# A Nanobody on a Strand-and-Loop Surface

## The surface and the starting design

The binder covered a patch where several β-strands of the target met neighbouring loops. The patch was mixed: leucines and prolines offered greasy contact, an arginine brought positive charge, glutamates brought negative charge, and exposed backbone offered hydrogen bonds. The target was a DUF402 domain-containing protein from Nocardioidaceae, and the binder was a nanobody, a single antibody domain that binds mainly through three loops.

Target sequence: MRFEAGHPVRVEFTKWGGRPHWSFTGLYLGEDEHGEWIGHPVGTEFARPGRGWVADWESVSLVPHHDAAHFPAFNRPNERVTSQIYVDMCTPPVWQDSTVTCIDLDLDVVKKFDGSVYIDDEDEFEHHQIEYGYPPEIISMTEDSAERVYLAVKESRAPYDATPERWFEVLAGL

Starting nanobody: EVQLVESGGGVVQPGGSLRLSCVASRIVSSKFAVAWYRQTPGNQRDWLATIMSSDTKYYADSVKGRFTVSRDNAKNTVYLQMNSLRPEDTALYYCRDVNHSYWGQGTLVTVSS

Predicted starting complex, target first:
Amino acid sequence: MRFEAGHPVRVEFTKWGGRPHWSFTGLYLGEDEHGEWIGHPVGTEFARPGRGWVADWESVSLVPHHDAAHFPAFNRPNERVTSQIYVDMCTPPVWQDSTVTCIDLDLDVVKKFDGSVYIDDEDEFEHHQIEYGYPPEIISMTEDSAERVYLAVKESRAPYDATPERWFEVLAGL
Amino acid sequence: EVQLVESGGGVVQPGGSLRLSCVASRIVSSKFAVAWYRQTPGNQRDWLATIMSSDTKYYADSVKGRFTVSRDNAKNTVYLQMNSLRPEDTALYYCRDVNHSYWGQGTLVTVSS
């Protein structure tokens, strides 16, 4: 394991070109065959330029193994949160010390608590391909990752099954 | 962006106690979350304890039960109370806003007879 459970972990998303995007600090939980898990307790501050909020729900997120081009998050039920699973398509997340960085690539795979599953922000992705000048290989990587994640989420393949429950238990035991 | 300044380090005998302070260099309008670390020469910084904006506290196993983190909102200060100090606690101690990558100068704690 990279750290002991409870160790602070910074997560920093940027947009293409190094533009700041969402950033936040979570707690290292541990590692399994899917990757390294980060906990976000009630009170986690999520921020980007010009806005932010403090979460009143718990979540866990996954830094996947094998240079996967996505960043899954799993939410506990809450009155204000309708997404059970939220997976950002991004460049493969990389660790530097206790910071994880990746570039957000617009597409998201979402599973709602009502069971519906969809890909979000396709129009934003198409716009940014032109505006930011995404290379063709980045476009292909992002589309392929979104399709694979969509099917995995839709079919409840691990880790989009009960796998996150273990990590919610680790978070609660801190 | 808030800068945090460590203080309260010194020389203490084994079994003794010290309280470190982590104070904002300017007035802040909201609670901030603080993590404490320590470092010996030639080694990485070790995480010790965190106090979240919610006042939830987390401790590394190596200090759990001996160190306590707390906050005084009126003074914009976070404290690290260190009890039952051991020679292996000798280090340069740092505090840091968990949402920030800046490191200060640190405060030196020496545990020696």

Residues are numbered sequentially along each chain. No experiment stands behind this account: the structures and the effects on binding were all computed by a model.

In the starting model, the binder's framework residue Trp47 lay against the target's Glu4, Gly6, His7 and Pro8. Tyr58, in the second loop, rested on the target's Leu27 and Leu174. The backbone of the binder's Asp61 hydrogen-bonded to the target's Glu4, although the two side chains carried like charges. In the third loop, the binder's Val98 contacted the target's Thr25, through its backbone as well as by packing, while Asn99 hydrogen-bonded to the target's Arg10 and Thr25 and packed against the arginine.

## The first loop

The first design placed histidine at Phe32, a first-loop residue with no steady contact to the target. It ranked far higher than the starting design and became the current lead, so His32 was carried forward. The histidine made no steady target contact either. Elsewhere, the binder's Met52 now packed against the target's Leu27, while Asn99 lost its hydrogen bond to Thr25. These shifts do not clearly explain so large a gain.

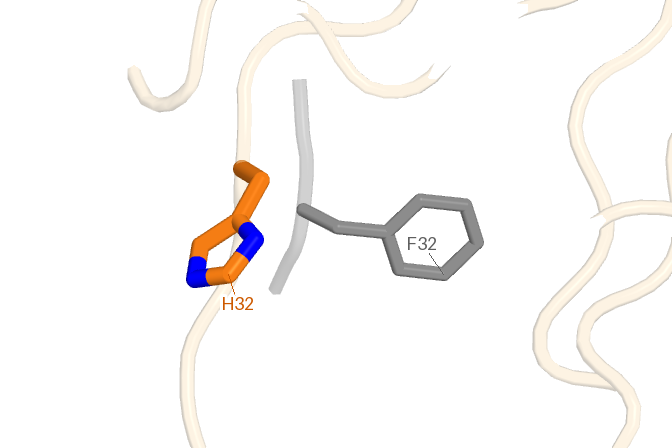
Histidine in place of the binder's Phe32, with the old side chain gray and the new one orange; no residue of the target, colored blue in these close-ups, is near enough to be drawn. Throughout, dashed lines are the polar contacts of just the one model drawn; the discussion ignores those that don't recur across predictions.

## The leucines and the arginine

The next design put glutamate in place of Tyr58, the second-loop residue resting on the target's Leu27 and Leu174. It was a far poorer predicted binder, and the current lead stayed. The model no longer settled on a reliable placement for the new side chain. A likely reason is that a negative charge suited the two greasy leucines badly.

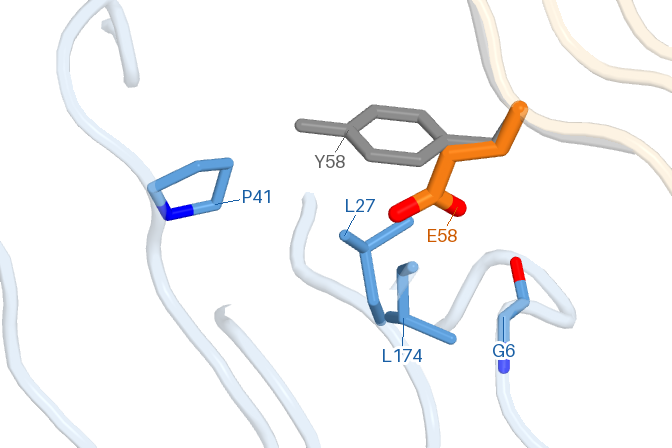
Glutamate in place of the binder's Tyr58, laid onto the earlier design's pose, near the target's Gly6, Leu27, Pro41 and Leu174.

Three substitutions came together next: tyrosine for Met52, tyrosine for Ser53 and glutamate for Asn99. In the current lead, Met52 packed on the target's Thr25 and Leu27, Ser53 only grazed Glu45, and Asn99 both hydrogen-bonded to and packed on Arg10. This design was expected to be a much weaker binder and was set aside. Glu99 did form a salt bridge with Arg10, but Tyr52 had only marginal contact with Thr25, Gly26 and Leu27, and Tyr53 had no steady contact. The weakened packing at position 52 may have mattered, though the three changes cannot be separated.

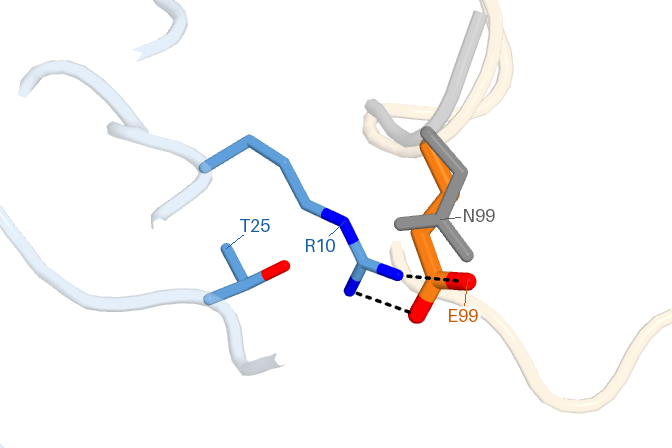
Glutamate in place of the binder's Asn99, beside the target's Arg10 and Thr25.

Phenylalanine then replaced Tyr58, which still lay against the target's Leu27 and Leu174. This removed only the ring's hydroxyl group. The design ranked lower, and the lead was kept. Phe58 touched the same two leucines, so the listed contacts do not show what was lost; the hydroxyl itself presumably contributed something.

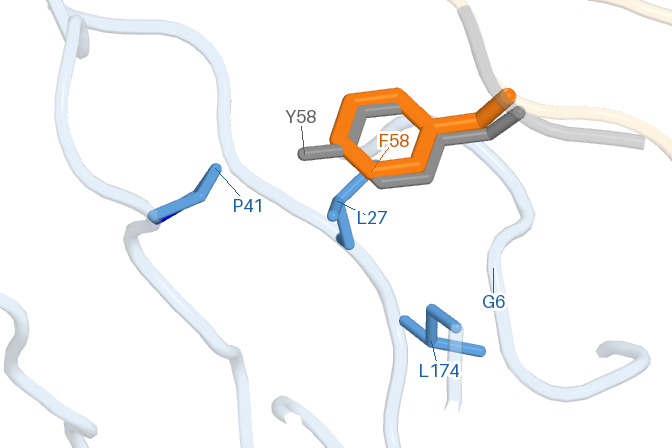
Phenylalanine in place of the binder's Tyr58, with the target's Gly6, Leu27, Pro41 and Leu174.

## The middle of the second loop

Asparagine was next placed at Thr56, which had made no steady contact with the target. The predicted effect was positive, and Asn56 joined His32 in the current lead. Its side chain hydrogen-bonded to the backbone of the target's Val42. The longer, polar amide probably found a partner that threonine had not reached.

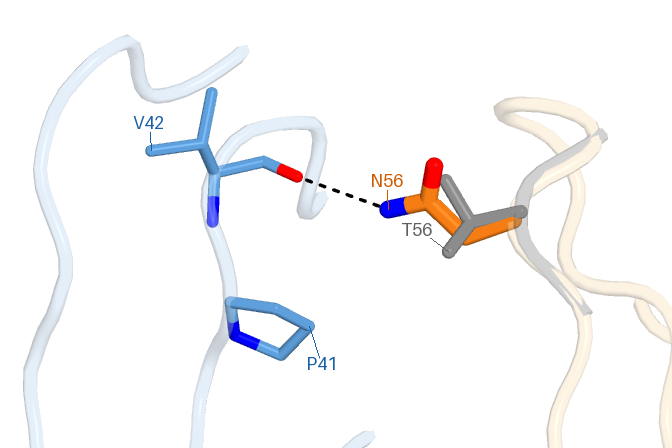
Asparagine in place of the binder's Thr56, near the target's Pro41 and Val42.

Another design combined proline for Ala33, leucine for Ser54 and phenylalanine for Tyr58. Ala33 had brushed the target's Thr25, Ser54 had packed on Gly43, and Tyr58 had covered Leu27 and Leu174. The combination was a poorer predicted binder, and none of it was kept. Pro33 packed on Thr25, Leu54 reached Gly43 and Val54, and Phe58 added Pro41 to its two leucines, but the binder's Met52 lost its contact with Leu27. Added greasy surface evidently did not make up for whatever was lost, and the model does not say which change cost most.

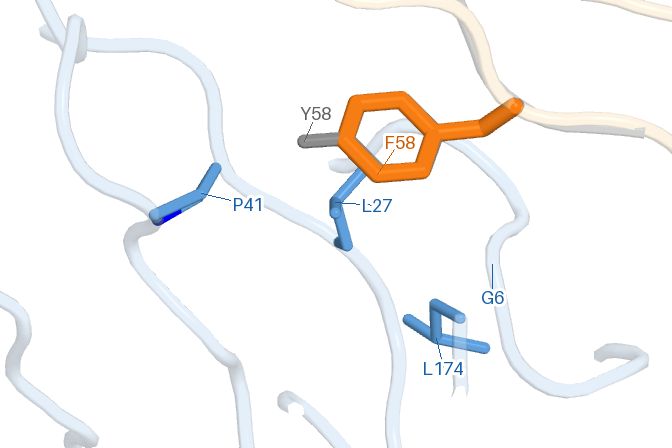
Phenylalanine in place of the binder's Tyr58, from the design that also changed Ala33 and Ser54, with the target's Gly6, Leu27, Pro41 and Leu174.

The following design carried serine for Ala33, lysine for Thr50 and histidine for Ser53. Ala33 and Ser53 had made only slight contact, with the target's Thr25 and Glu45 respectively, whereas Thr50 had packed on Pro8. It ranked far lower, leaving the lead unchanged. None of the three new side chains had a trustworthy position. Lysine's bulk and charge may have fitted poorly beside a proline, but the trio was never split.

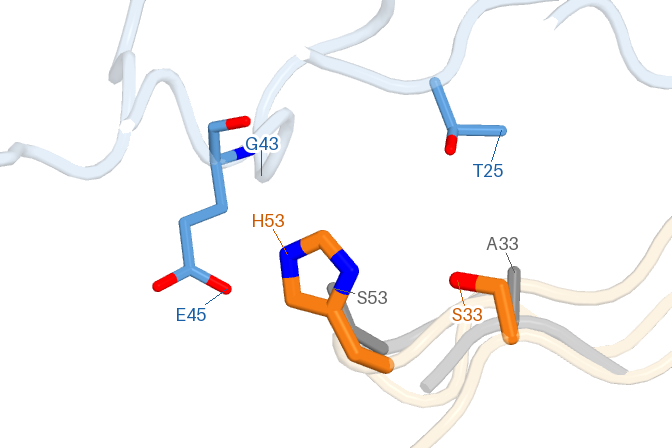
Histidine in place of the binder's Ser53 and serine in place of Ala33, laid onto the earlier design's pose, near the target's Thr25, Gly43 and Glu45.

## Position 58 and its neighbors

Histidine took the place of Tyr58 in the next design, again where tyrosine had packed on the target's Leu27 and Leu174. It was expected to be a weaker binder, and Tyr58 was retained. His58 kept Leu27 but lost Leu174, plausibly because its ring is smaller and more polar.

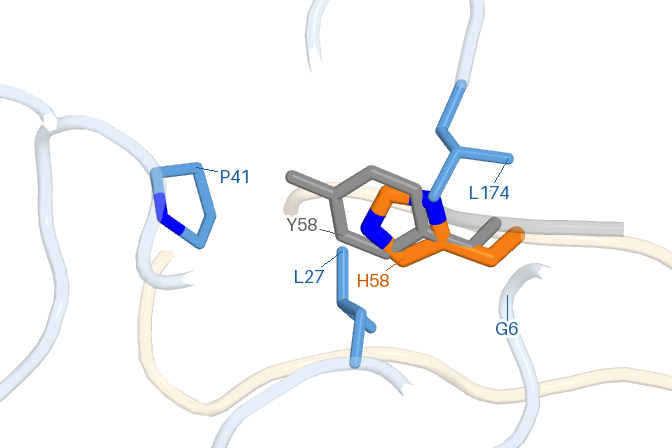
Histidine in place of the binder's Tyr58, with the target's Gly6, Leu27, Pro41 and Leu174.

Lysine was then tried in place of Tyr58, against the same pair of leucines. The predicted effect was strongly negative, and the lead stood. As with glutamate, no dependable placement emerged. Charge of either sign therefore seemed ill suited to this greasy spot.

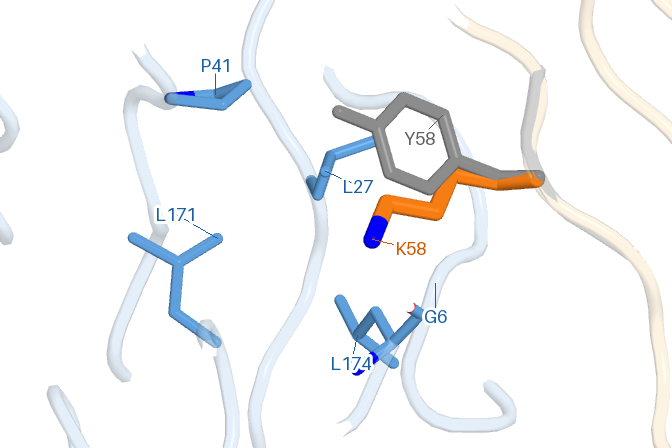
Lysine in place of the binder's Tyr58, laid onto the earlier design's pose, near the target's Gly6, Leu27, Pro41, Leu171 and Leu174.

Next, aspartate for Ala33, arginine for Ser53 and histidine for Tyr58 were combined. The old residues had, in turn, brushed the target's Thr25, grazed Glu45, and packed on Leu27 and Leu174. The result was a far poorer predicted binder, and it was not adopted. Asp33 hydrogen-bonded to Thr25, and Arg53 formed a salt bridge with Glu45 but sat near the like-charged Arg10. His58 again kept only Leu27, while Ser54 lost Gly43 and Asn56 lost its bond to Val42. Histidine alone had done less harm, so the other changes probably added to it.

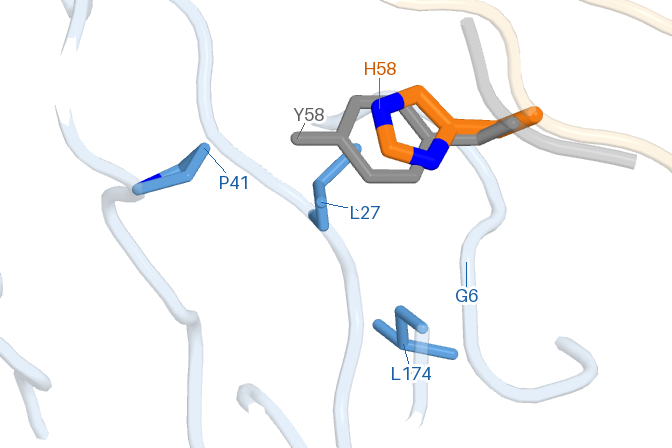
Histidine in place of the binder's Tyr58, from the design that also changed Ala33 and Ser53, with the target's Gly6, Leu27, Pro41 and Leu174.

## Across the second and third loops

Leucine replaced Asn99, whose partner was the target's Arg10, through both a hydrogen bond and packing. The design ranked far lower, and Asn99 was kept. Leu99 still packed on the arginine but made no hydrogen bond, which suggests that a greasy side chain was a poor substitute for a polar one beside this charge.

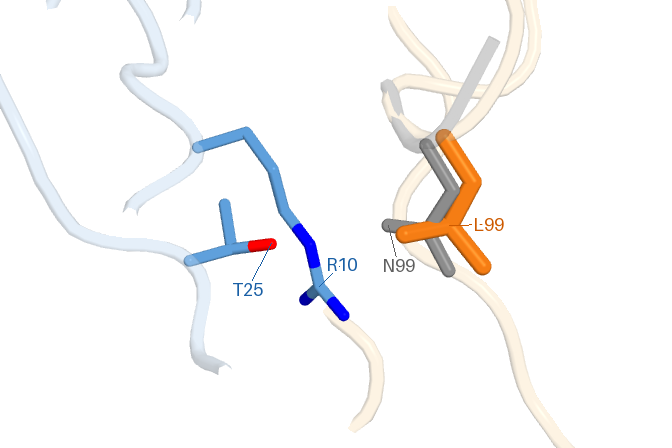
Leucine in place of the binder's Asn99, near the target's Arg10 and Thr25.

A further design brought in aspartate for Thr50, tyrosine for Ser54 and tryptophan for Tyr58. These positions had packed on the target's Pro8, on Gly43, and on Leu27 with Leu174. It was expected to be a much weaker binder, so the lead did not change. None of the new residues was placed with confidence. Extra bulk and a new charge may both have disturbed the fit, but neither can be singled out.

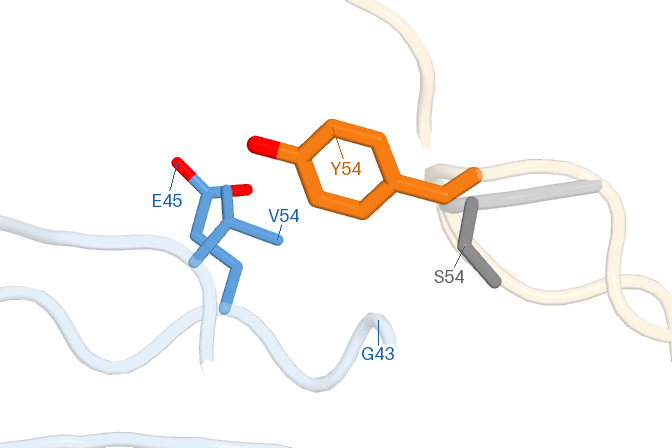
Tyrosine in place of the binder's Ser54, laid onto the earlier design's pose, near the target's Gly43, Glu45 and Val54.

Tryptophan returned at Tyr58 alongside tyrosine for Ser53 and alanine for Arg96. Ser53 had grazed the target's Glu45, Tyr58 had held the two leucines, and Arg96 had formed a salt bridge with the binder's own Asp97. This design, too, was a far poorer predicted binder and was dropped. Tyr53 packed on Glu45, and Trp58 covered Leu27, Pro41 and Leu174, while Ala96 had no steady target contact. The wider contact makes the result hard to explain, and the changes were not tested apart.

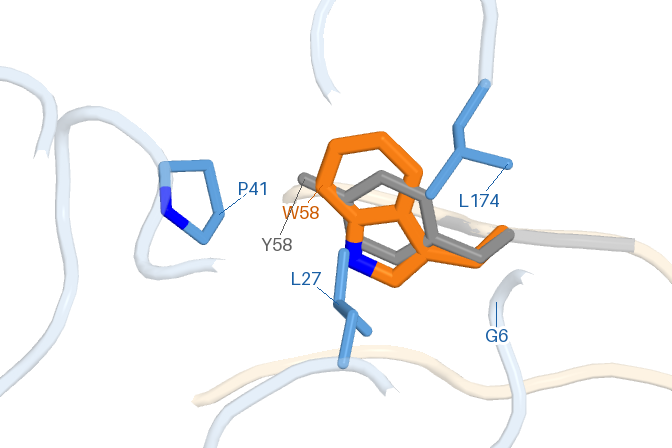
Tryptophan in place of the binder's Tyr58, from the design that also changed Ser53 and Arg96, with the target's Gly6, Leu27, Pro41 and Leu174.

Valine was next substituted for Tyr58, once more in place of a ring lying on Leu27 and Leu174. It ranked far lower, and the lead remained. Val58 packed on the target's Gly6 and Leu27 but not on Leu174. Being greasy was apparently not enough without the size of an aromatic ring.

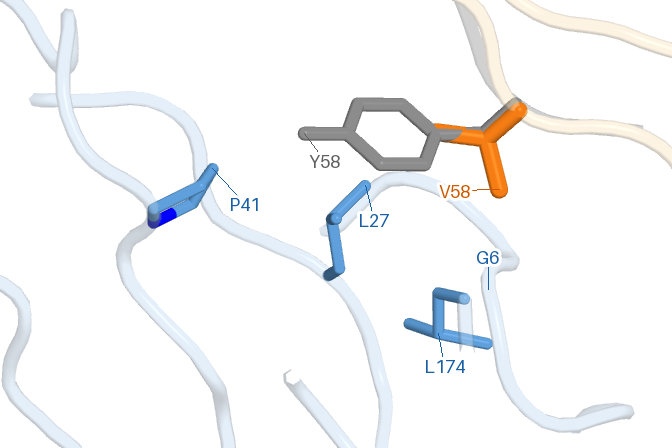
Valine in place of the binder's Tyr58, near the target's Gly6, Leu27, Pro41 and Leu174.

Aspartate was also placed at Tyr58, facing those same leucines. The predicted effect was strongly negative, and tyrosine stayed. The model gave no reliable position for Asp58, in keeping with a short, charged side chain being unsuited to a greasy surface.

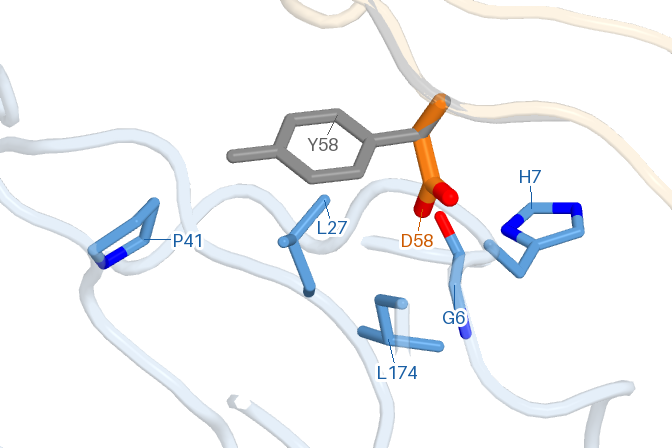
Aspartate in place of the binder's Tyr58, laid onto the earlier design's pose, near the target's Gly6, His7, Leu27, Pro41 and Leu174.

## The arginine and the threonine

Aspartate was then exchanged for Asn99, which hydrogen-bonded to and packed on the target's Arg10. The design ranked level with the current lead, which was left as it was. Asp99 gained a salt bridge and a backbone hydrogen bond to Arg10, plus a hydrogen bond to Thr25, while the binder's internal salt bridge between Arg96 and Asp97 disappeared. Opposite charge suited the arginine, yet it brought no predicted net benefit.

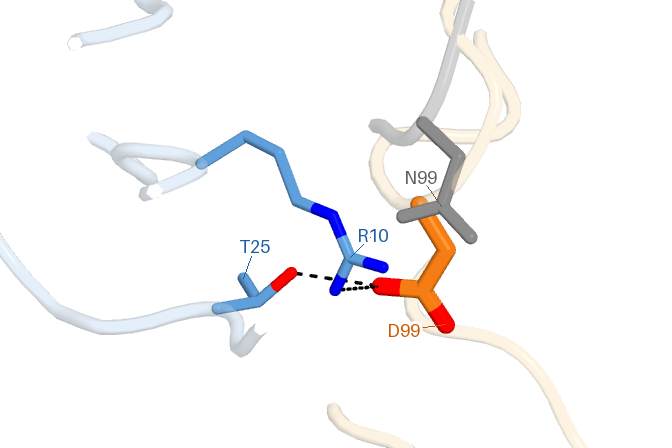
Aspartate in place of the binder's Asn99, near the target's Arg10 and Thr25.

The next design combined valine for Ala33, asparagine for His100 and asparagine for Ser101. Ala33 had brushed the target's Thr25; the other two had no steady target contact. It was a better predicted binder and became the current lead with all three substitutions. Val33 packed on Thr25, while Asn100 and Asn101 still made no steady contact. Asn99 now hydrogen-bonded to Arg10 through its backbone instead of its side chain, and the internal Arg96–Asp97 salt bridge was absent. Valine's larger greasy surface may have helped, but the three changes were not separated.

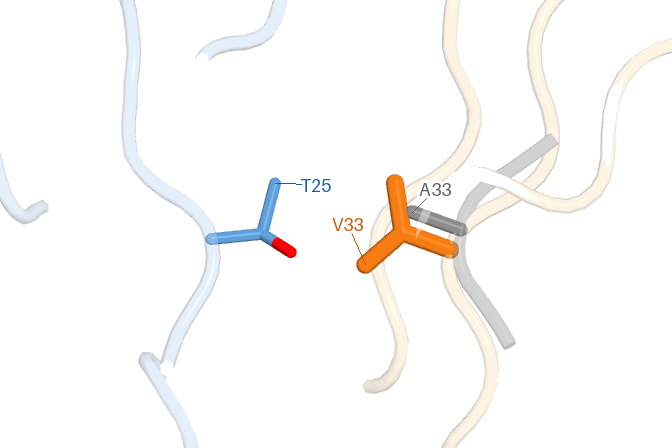
Valine in place of the binder's Ala33, beside the target's Thr25.

## The finished interface

That design was the best overall, ranking far above the start. It carried His32, Val33, Asn56, Asn100 and Asn101.

Final nanobody: EVQLVESGGGVVQPGGSLRLSCVASRIVSSKHVVAWYRQTPGNQRDWLATIMSSDNKYYADSVKGRFTVSRDNAKNTVYLQMNSLRPEDTALYYCRDVNNNYWGQGTLVTVSS

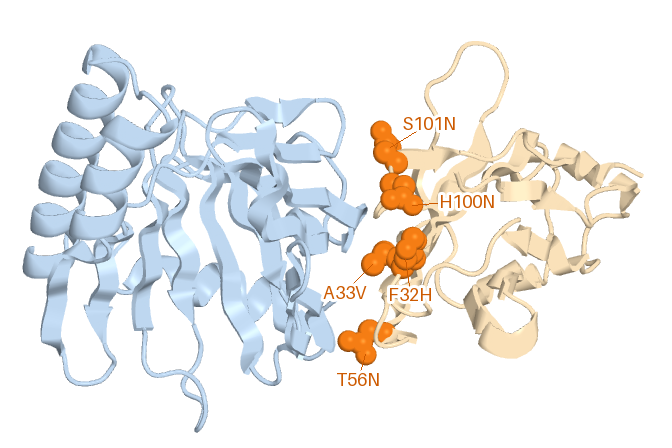
The whole final complex, with the target pale blue, the binder pale orange, and the side chains that differ from the start shown as orange spheres.

## What this target wants from a binder

The predictions favored a tyrosine at position 58, resting on the target's Leu27 and Leu174. Phenylalanine and histidine were weaker there, valine and charged residues much weaker, and tryptophan appeared only in combinations that fared badly. At position 56, they favored asparagine, whose side chain could reach the backbone of Val42.

Beside the target's Arg10, position 99 called for a small polar side chain: asparagine and aspartate ranked alike, whereas leucine did poorly. Glutamate failed only in company, so its own effect is unknown. The side-chain hydrogen bond was not indispensable, since the final design used the backbone instead.

Position 33 faced Thr25, and valine belonged to the best design. Proline also packed there in a design that ranked lower, so contact alone was no guarantee. Met52 packed on Thr25 and Leu27, and Ser54 on Gly43; replacements for either appeared only in losing combinations, as did lysine and aspartate at position 50. Keeping the original residues there was the cautious choice. Trp47, unchanged throughout, covered Glu4, Gly6, His7 and Pro8.

The large gain from histidine at position 32 came without direct contact, a reminder that contacts explain only part of a prediction. Above all, the predictions favored avoiding charge against the leucines, and not counting on added bulk or a new salt bridge to improve binding.